Our target was the Ger(x)C family spore germination C-terminal domain-containing protein from Paenibacillus.

Here is its sequence: MDSEKIKMVLSPNETRLYNLLSRSNLRTNLPAHTEGVMYQYYTERSSSDYKILNTESGKATIRYHIKIKGILEESSSPDLVTHSKLKKIQTAGEKELEDDISALLKKIHKSGLDPFGWGLHYGARHFNNDTEMEVWKDLYAGLDFQVEADVNIKYSGLIK

And here is the starting minibinder: DNLMIIIDIEGESDPKDIDEIIEVIEEAAELGASQLIMRVKEKLREKAREIAEEYGIEVIFLQ

Every structure and every effect on binding that I describe was computed, not measured.

Round one combined M4→Y, V24→D and I37→Y. On the binder's first strand, M4 paired its backbone with target L10 and lay against L10, T15 and Y18. V24, on the first helix, touched target K5, and I37, on the second strand, touched target Y18. Against the incumbent, our best design so far, this trio likely lost on binding by a wide margin. The variant could not be placed reliably on the target. Perhaps the tyrosines were too bulky, but no single mutation could be blamed.

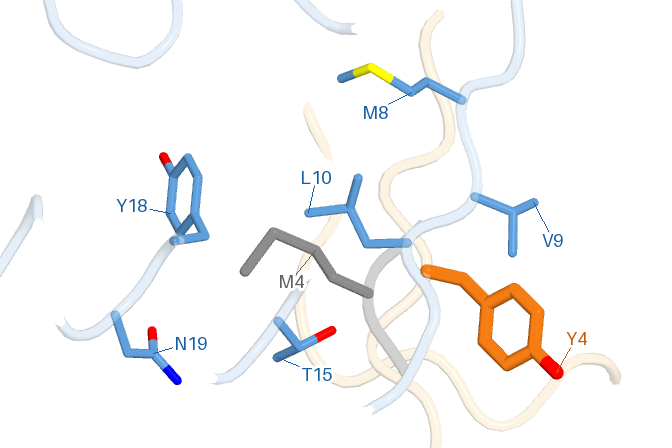
Binder M4→Y, with the old side chain gray, the new one orange, and target residues including L10, T15 and Y18 blue. In every panel, a dashed line is a polar contact in that particular model; the text goes by what most predictions agree on, which may be fewer bonds.

Round two tried V24→T, Q35→H and L62→K. Binder V24 touched target K5, Q35 on the second strand hydrogen-bonded to target N19, and L62 in the tail rested on target P115. By the model's reckoning, this was a far weaker binder than the incumbent. No dependable complex emerged, possibly because a hydrogen bond and a nonpolar contact were disturbed together.

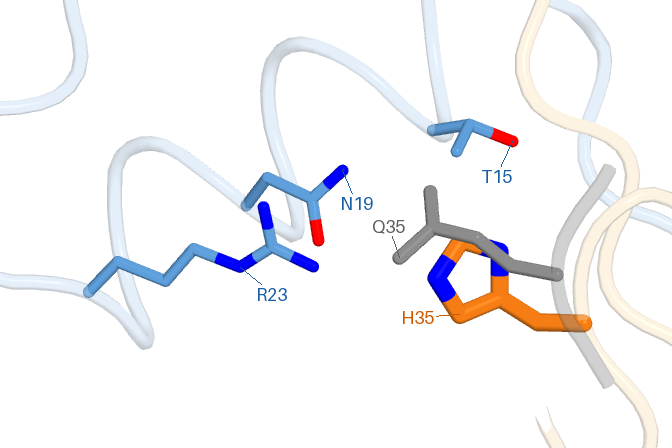
Binder Q35→H, laid onto the earlier design's pose, near target T15, N19 and R23.

Round three brought I6→L, E12→N and K43→E. Binder I6, on the first strand, made backbone hydrogen bonds with target K7 and M8 and touched M8 and L113. Binder E12, in a loop, and K43, on the second helix, had no lasting contact. The verdict: probably a better binder, and all three mutations were carried forward. Leucine kept the old contacts and also reached target L10 and P115, while binder D8 gained target L113 and binder I9 gained target K5. Leucine branches farther from the backbone than isoleucine, which may have suited this hydrophobic patch, though it was not tested alone.

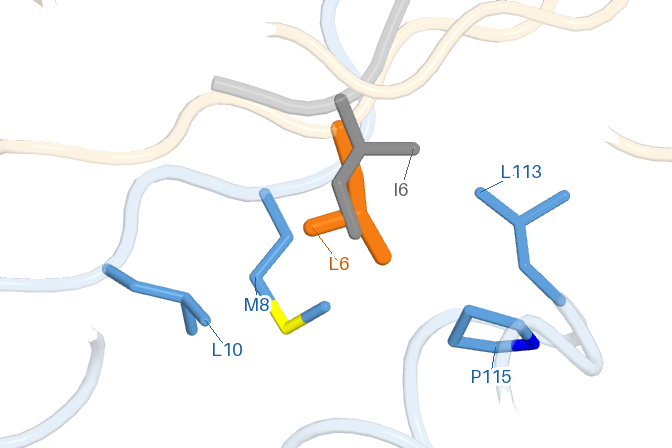
Binder I6→L among target M8, L10, L113 and P115.

Round four made I5→L, I7→L and E20→M. On the binder's first strand, I5 touched target I6 and V9, and I7 touched target K5 and I6. E20, on the first helix, formed a salt bridge with that lysine. The binder bearing these mutations underperformed the incumbent in the prediction. Its L5 kept both partners, but L7 only grazed the target, and M20 met target K5 without a charge. Looser packing and the missing salt bridge could each have mattered.

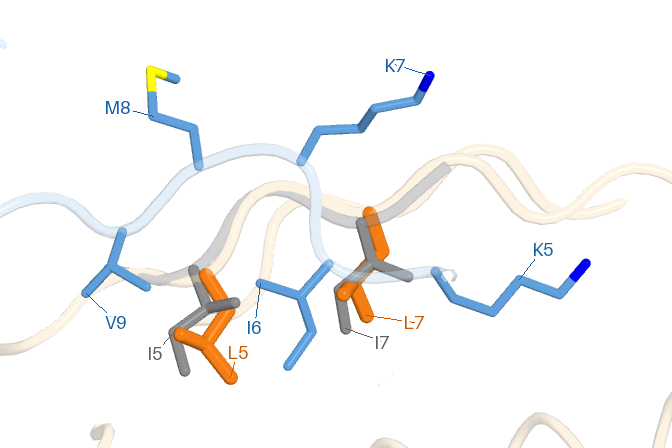
Binder I5→L and I7→L beside target K5, I6 and V9.

In round five came N2→L, I5→W and E58→Q. Binder N2, just before the first strand, brushed target S11, P12 and T15; I5 lay against target I6 and V9; and E58, on the third strand, formed a salt bridge with target R23. This variant was one to drop, predicted to bind far worse. It found no convincing position. Tryptophan may have crowded the paired strands, and glutamine could not supply glutamate's charge.

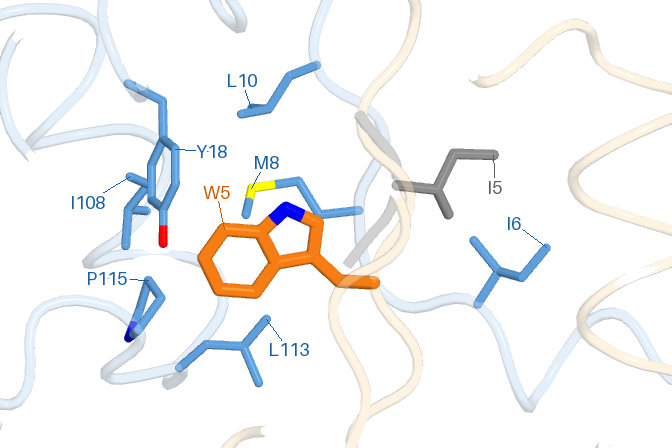
Binder I5→W with target residues including I6, M8, L10 and Y18.

Round six introduced L3→I, E20→K and E58→I. Binder L3, opening the first strand, touched target V9 and S11, while the glutamates paired with target K5 and R23. With these in place, predicted binding was weaker than the incumbent's. The new I3 leaned on target P12 instead, and binder positions 20 and 58 lost steady contact. Giving up two salt bridges seemed the likeliest cost.

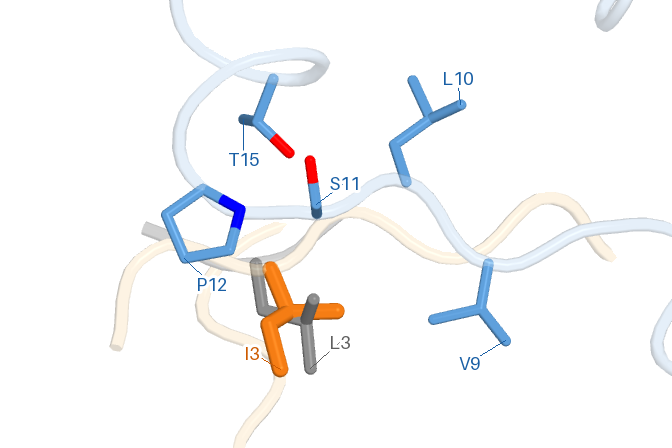
Binder L3→I near target V9, S11 and P12.

Round seven tested D8→E, E27→N and L62→Y. Binder D8, on the first strand, paired its backbone with target K5 and touched K7 and L113. E27, on the first helix, met target M1 and I6, and L62 met target L113 and P115. Against the incumbent, the combination likely lost on binding. E8 preserved its contacts, but N27 merely skimmed target S3, and Y62 lay on target D114 and P115. That suggested poorer packing by the helix or the tail.

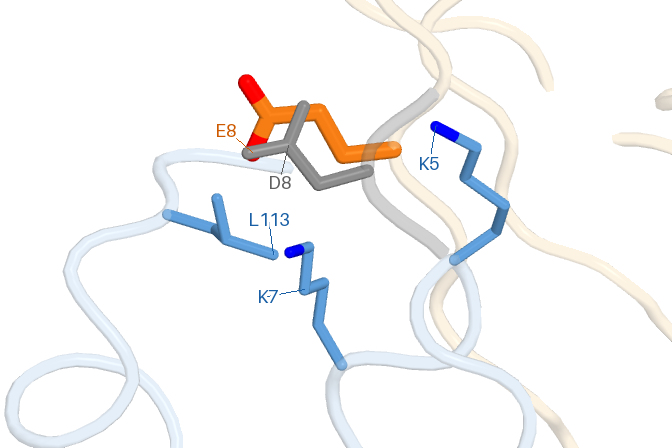
Binder D8→E beside target K5, K7 and L113.

Round eight grouped D1→N, M4→Y and E27→G. The binder's first residue grazed target P12, M4 sat against target L10, T15 and Y18, and E27 touched target M1 and I6. The model judged this a much weaker binder than the incumbent, and could not settle how it docked. Both variants with tyrosine at position 4 had now behaved this way, hinting at limited room, although glycine could also have destabilized the helix.

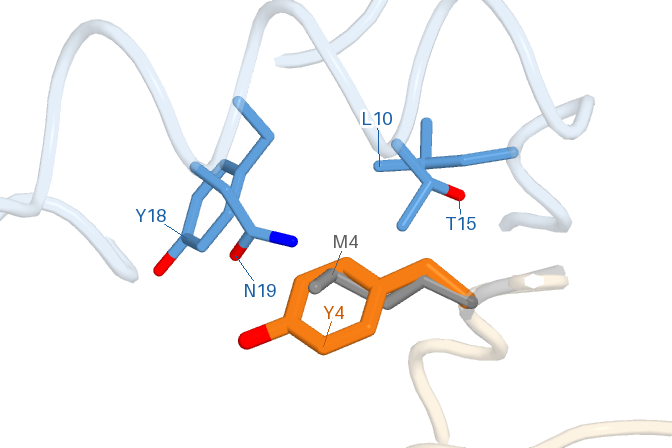
Binder M4→Y with target L10, T15, Y18 and N19.

Round nine made N2→K, M4→K and I7→F. Binder N2 lightly met target S11, P12 and T15, M4 occupied the patch around target L10 and Y18, and I7 touched target K5 and I6. The assessment: probably a far worse binder, with no trustworthy bound arrangement. Burying lysine's charge in a largely nonpolar site would be costly, and phenylalanine may have added crowding.

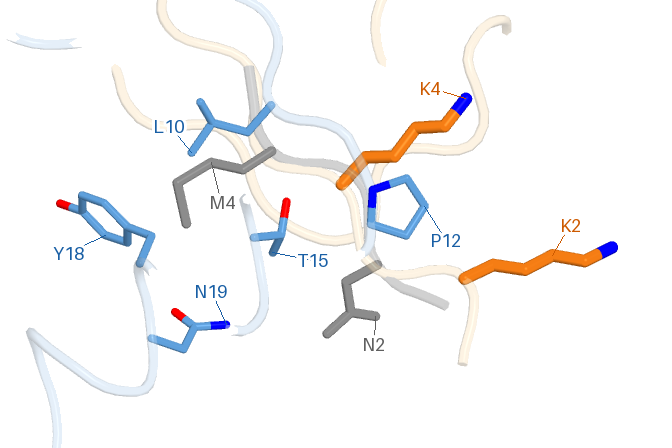
Binder M4→K and N2→K near target L10, P12, T15 and Y18.

Round ten tried E20→I, E58→L and Q63→N. The binder's glutamates bridged to target K5 and R23, and its terminal Q63 touched target L120. The binder carrying these was predicted to underperform the incumbent. I20 still lay against target K5, but L58 and N63 held no steady contact. Hydrophobic side chains were apparently poor substitutes opposite these positive charges.

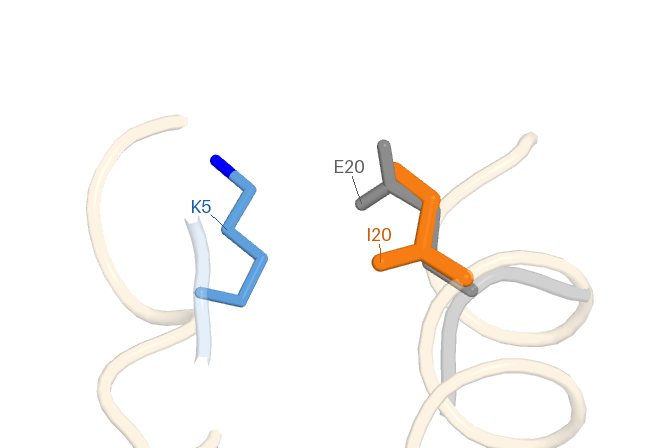
Binder E20→I beside target K5.

Round eleven combined N2→V, L3→F and I5→Q. Binder N2 skimmed the stretch around target P12, L3 touched target V9 and S11, and I5 covered target I6 and V9. This variant was set aside, expected to bind worse. V2 rested on target T15 and F3 on target S11 and P12, but Q5 retained only target V9, and binder I9 lost target K5. A polar glutamine plausibly made a poorer partner for two hydrophobic residues.

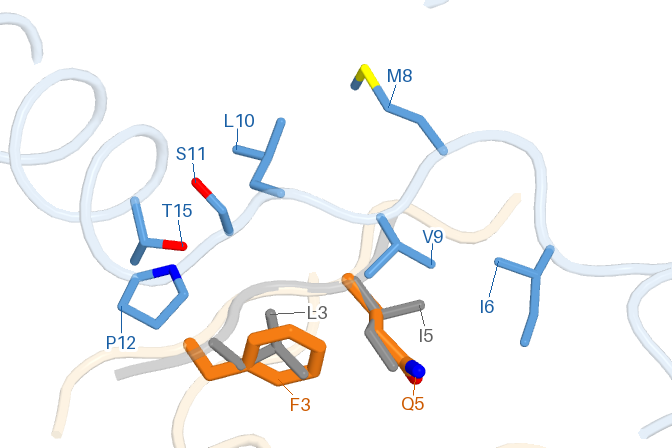
Binder L3→F and I5→Q along target I6, V9, S11 and P12.

Round twelve brought N2→L, L6→R and E58→D. Binder N2 made only glancing contacts, and E58 paired with target R23. L6, besides its backbone bonds, nestled among target M8, L10, L113 and P115. With these mutations in place, computed binding was far weaker than the incumbent's. The complex was too uncertain to read contacts from, but I would suspect the arginine, a charge aimed at a hydrophobic patch.

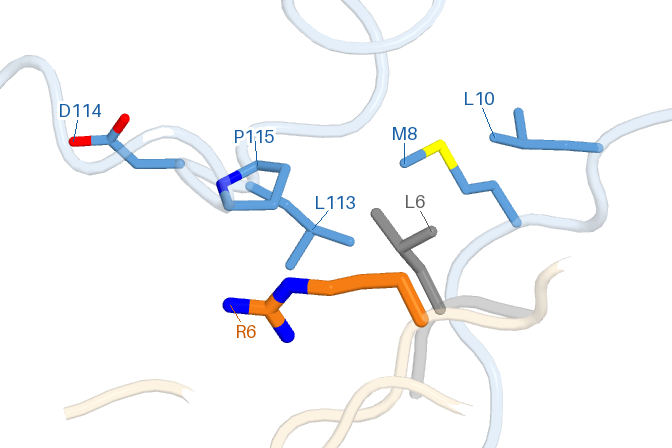
Binder L6→R with target M8, L10, L113 and P115.

Round thirteen tested I5→M, E20→V and R39→E. Binder I5 touched target I6 and V9, E20 bridged to target K5, and R39, on the second strand, brushed target L113. Against the incumbent, these likely lost on binding. M5 kept both partners, but V20 hardly reached the lysine, E39 had no lasting contact, and binder D8 lost target L113. Several small losses may have added up.

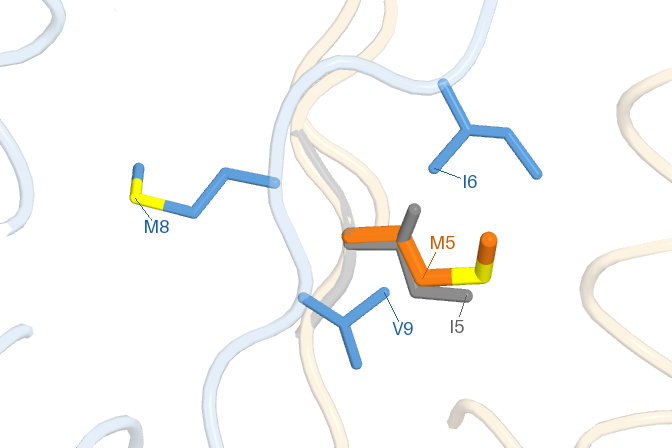
Binder I5→M beside target I6, M8 and V9.

Round fourteen made L6→E, Q35→M and E58→T. Binder L6 filled the patch around target M8 and L113, Q35 hydrogen-bonded to target N19, and E58 paired with target R23. By the model's estimate, this variant bound far more weakly than the incumbent. It had no reliable placement. Charges of both signs at position 6 had now accompanied large losses, consistent with a need for a nonpolar residue, though two polar contacts were altered here too.

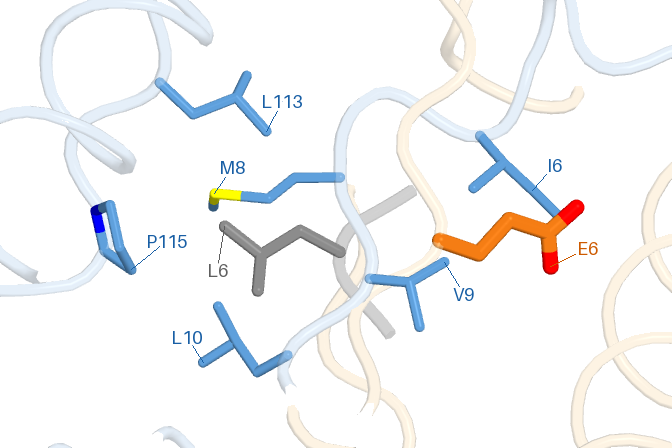
Binder L6→E, laid onto the earlier design's pose, near target M8, L10, L113 and P115.

Round fifteen introduced L3→I, M4→L and S34→T. Binder L3 touched target V9 and S11, M4 lay against target L10, T15 and Y18, and S34, in a loop, had no steady partner. The verdict: probably a far better binder, and it became the incumbent with all three mutations. I3 moved onto target P12, L4 kept methionine's packing and backbone bonds, and T34 stayed uninvolved. Meanwhile binder L6 lost target L10, and E27 lost target M1. The contacts did not explain so large a gain. Leucine, being less flexible than methionine, may have filled the same site at less cost, but its effect was never isolated.

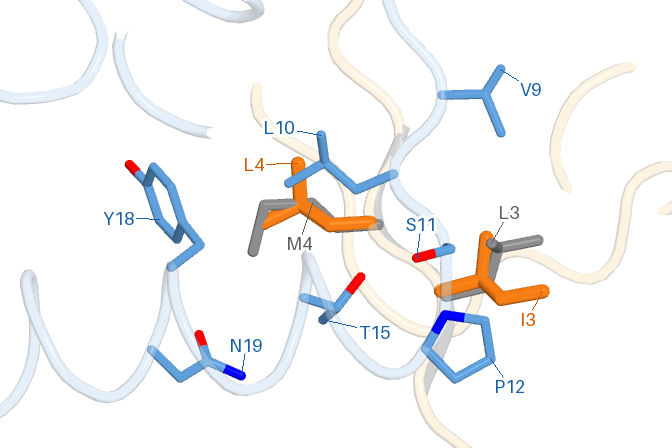
Binder M4→L and L3→I with target L10, P12, T15 and Y18.

Round sixteen tried I7→V, D14→K and E20→K. Binder I7 touched target K5, while neither D14, in a loop, nor E20 held a steady contact in this incumbent. The binder bearing them fell far short of the incumbent in predicted binding. V7 touched target K5 and I6, neither new lysine engaged, and binder V24 switched from target I6 to K5. Those small shifts explained little; perhaps the added positive charge was unwelcome near the target's lysines.

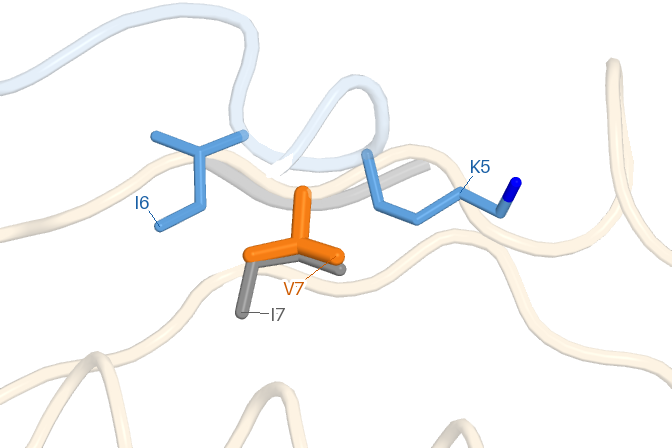
Binder I7→V beside target K5 and I6.

Round seventeen combined I5→M, R39→Y and E58→R. Binder I5 rested on target I6 and V9, R39 grazed target L113, and E58 bridged to target R23. This variant was one to discard, predicted to bind much worse. M5 kept its partners and Y39 settled against target L113, while binder D1 lost target P12 and V24 again swapped target I6 for K5. R58 now sat close to target R23, so attraction turning into repulsion was a plausible cause.

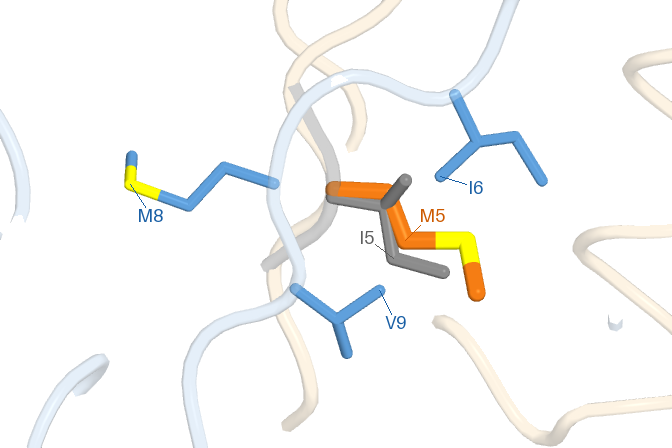
Binder I5→M near target I6, M8 and V9.

Round eighteen made L4→A, L6→I and E27→D. Both binder leucines formed backbone bonds with the target, L4 lying against target L10, T15 and Y18, and L6 against target M8 and L113. E27 touched target I6. With these in place, modelled binding was weaker than the incumbent's. The binder shifted: its A4 met target I6, its I6 met target K5 and I6, and its I3 took over the backbone pairing with target L10. D27 hydrogen-bonded to target S3. Alanine may have been too small to anchor the strand, letting its neighbour slide into the vacancy.

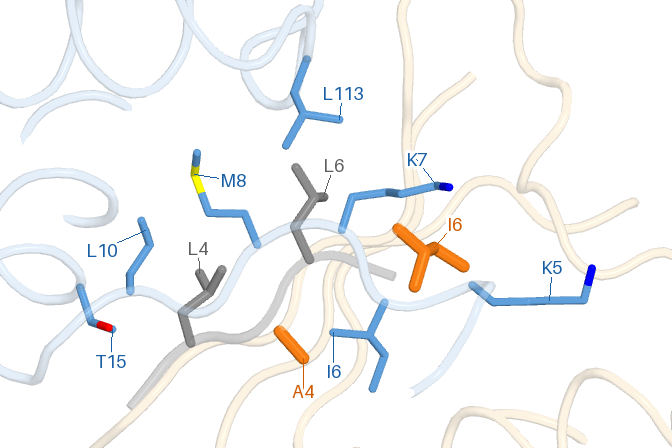
Binder L6→I and L4→A with target residues including K5, I6, M8 and L10.

The best design overall came from round fifteen. It carried L3→I, M4→L, I6→L, E12→N, S34→T and K43→E, and was predicted to bind far better than the starting design, with a confidently modelled interface.

Here is its sequence: DNILILIDIEGNSDPKDIDEIIEVIEEAAELGATQLIMRVKEELREKAREIAEEYGIEVIFLQ

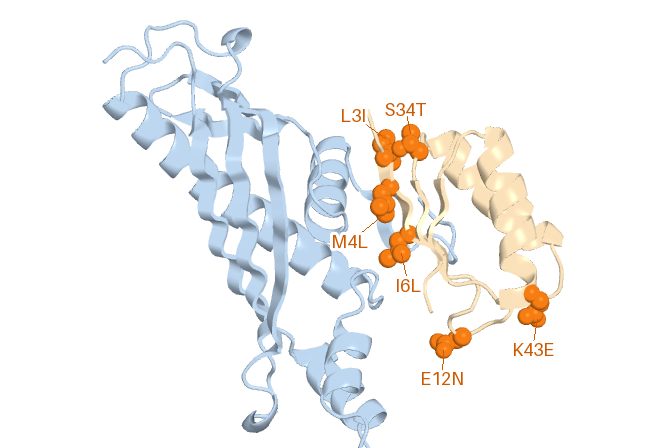
The whole final complex, with the target pale blue, the binder pale orange, and side chains that differ from the start as orange spheres.

So what did this target want? Mutations always came in threes, so the lessons for single positions are inferences. The predictions favored a binder strand whose positions 4, 6 and 8 paired backbone to backbone with the target between K5 and L10. They favored leucine at 4, against target L10, T15 and Y18, and leucine at 6, against target M8 and L113. Isoleucines at 3, 5 and 7 completed the strand's packing, against target P12, V9, I6 and K5.

Around that strand, the predictions favored keeping glutamate at binder position 58 opposite target R23, glutamine at 35 for target N19, isoleucine at 37 on target Y18, and leucine at 62 on target L113 and P115. On the helix, they favored keeping V24 and E27 against target I6, and also E20, although its salt bridge did not persist.

What they disfavored was a charge at binder position 4 or 6, a large aromatic at 4, 5 or 7, a side chain as small as alanine at 4, and the removal or reversal of negative charges near target K5 and R23.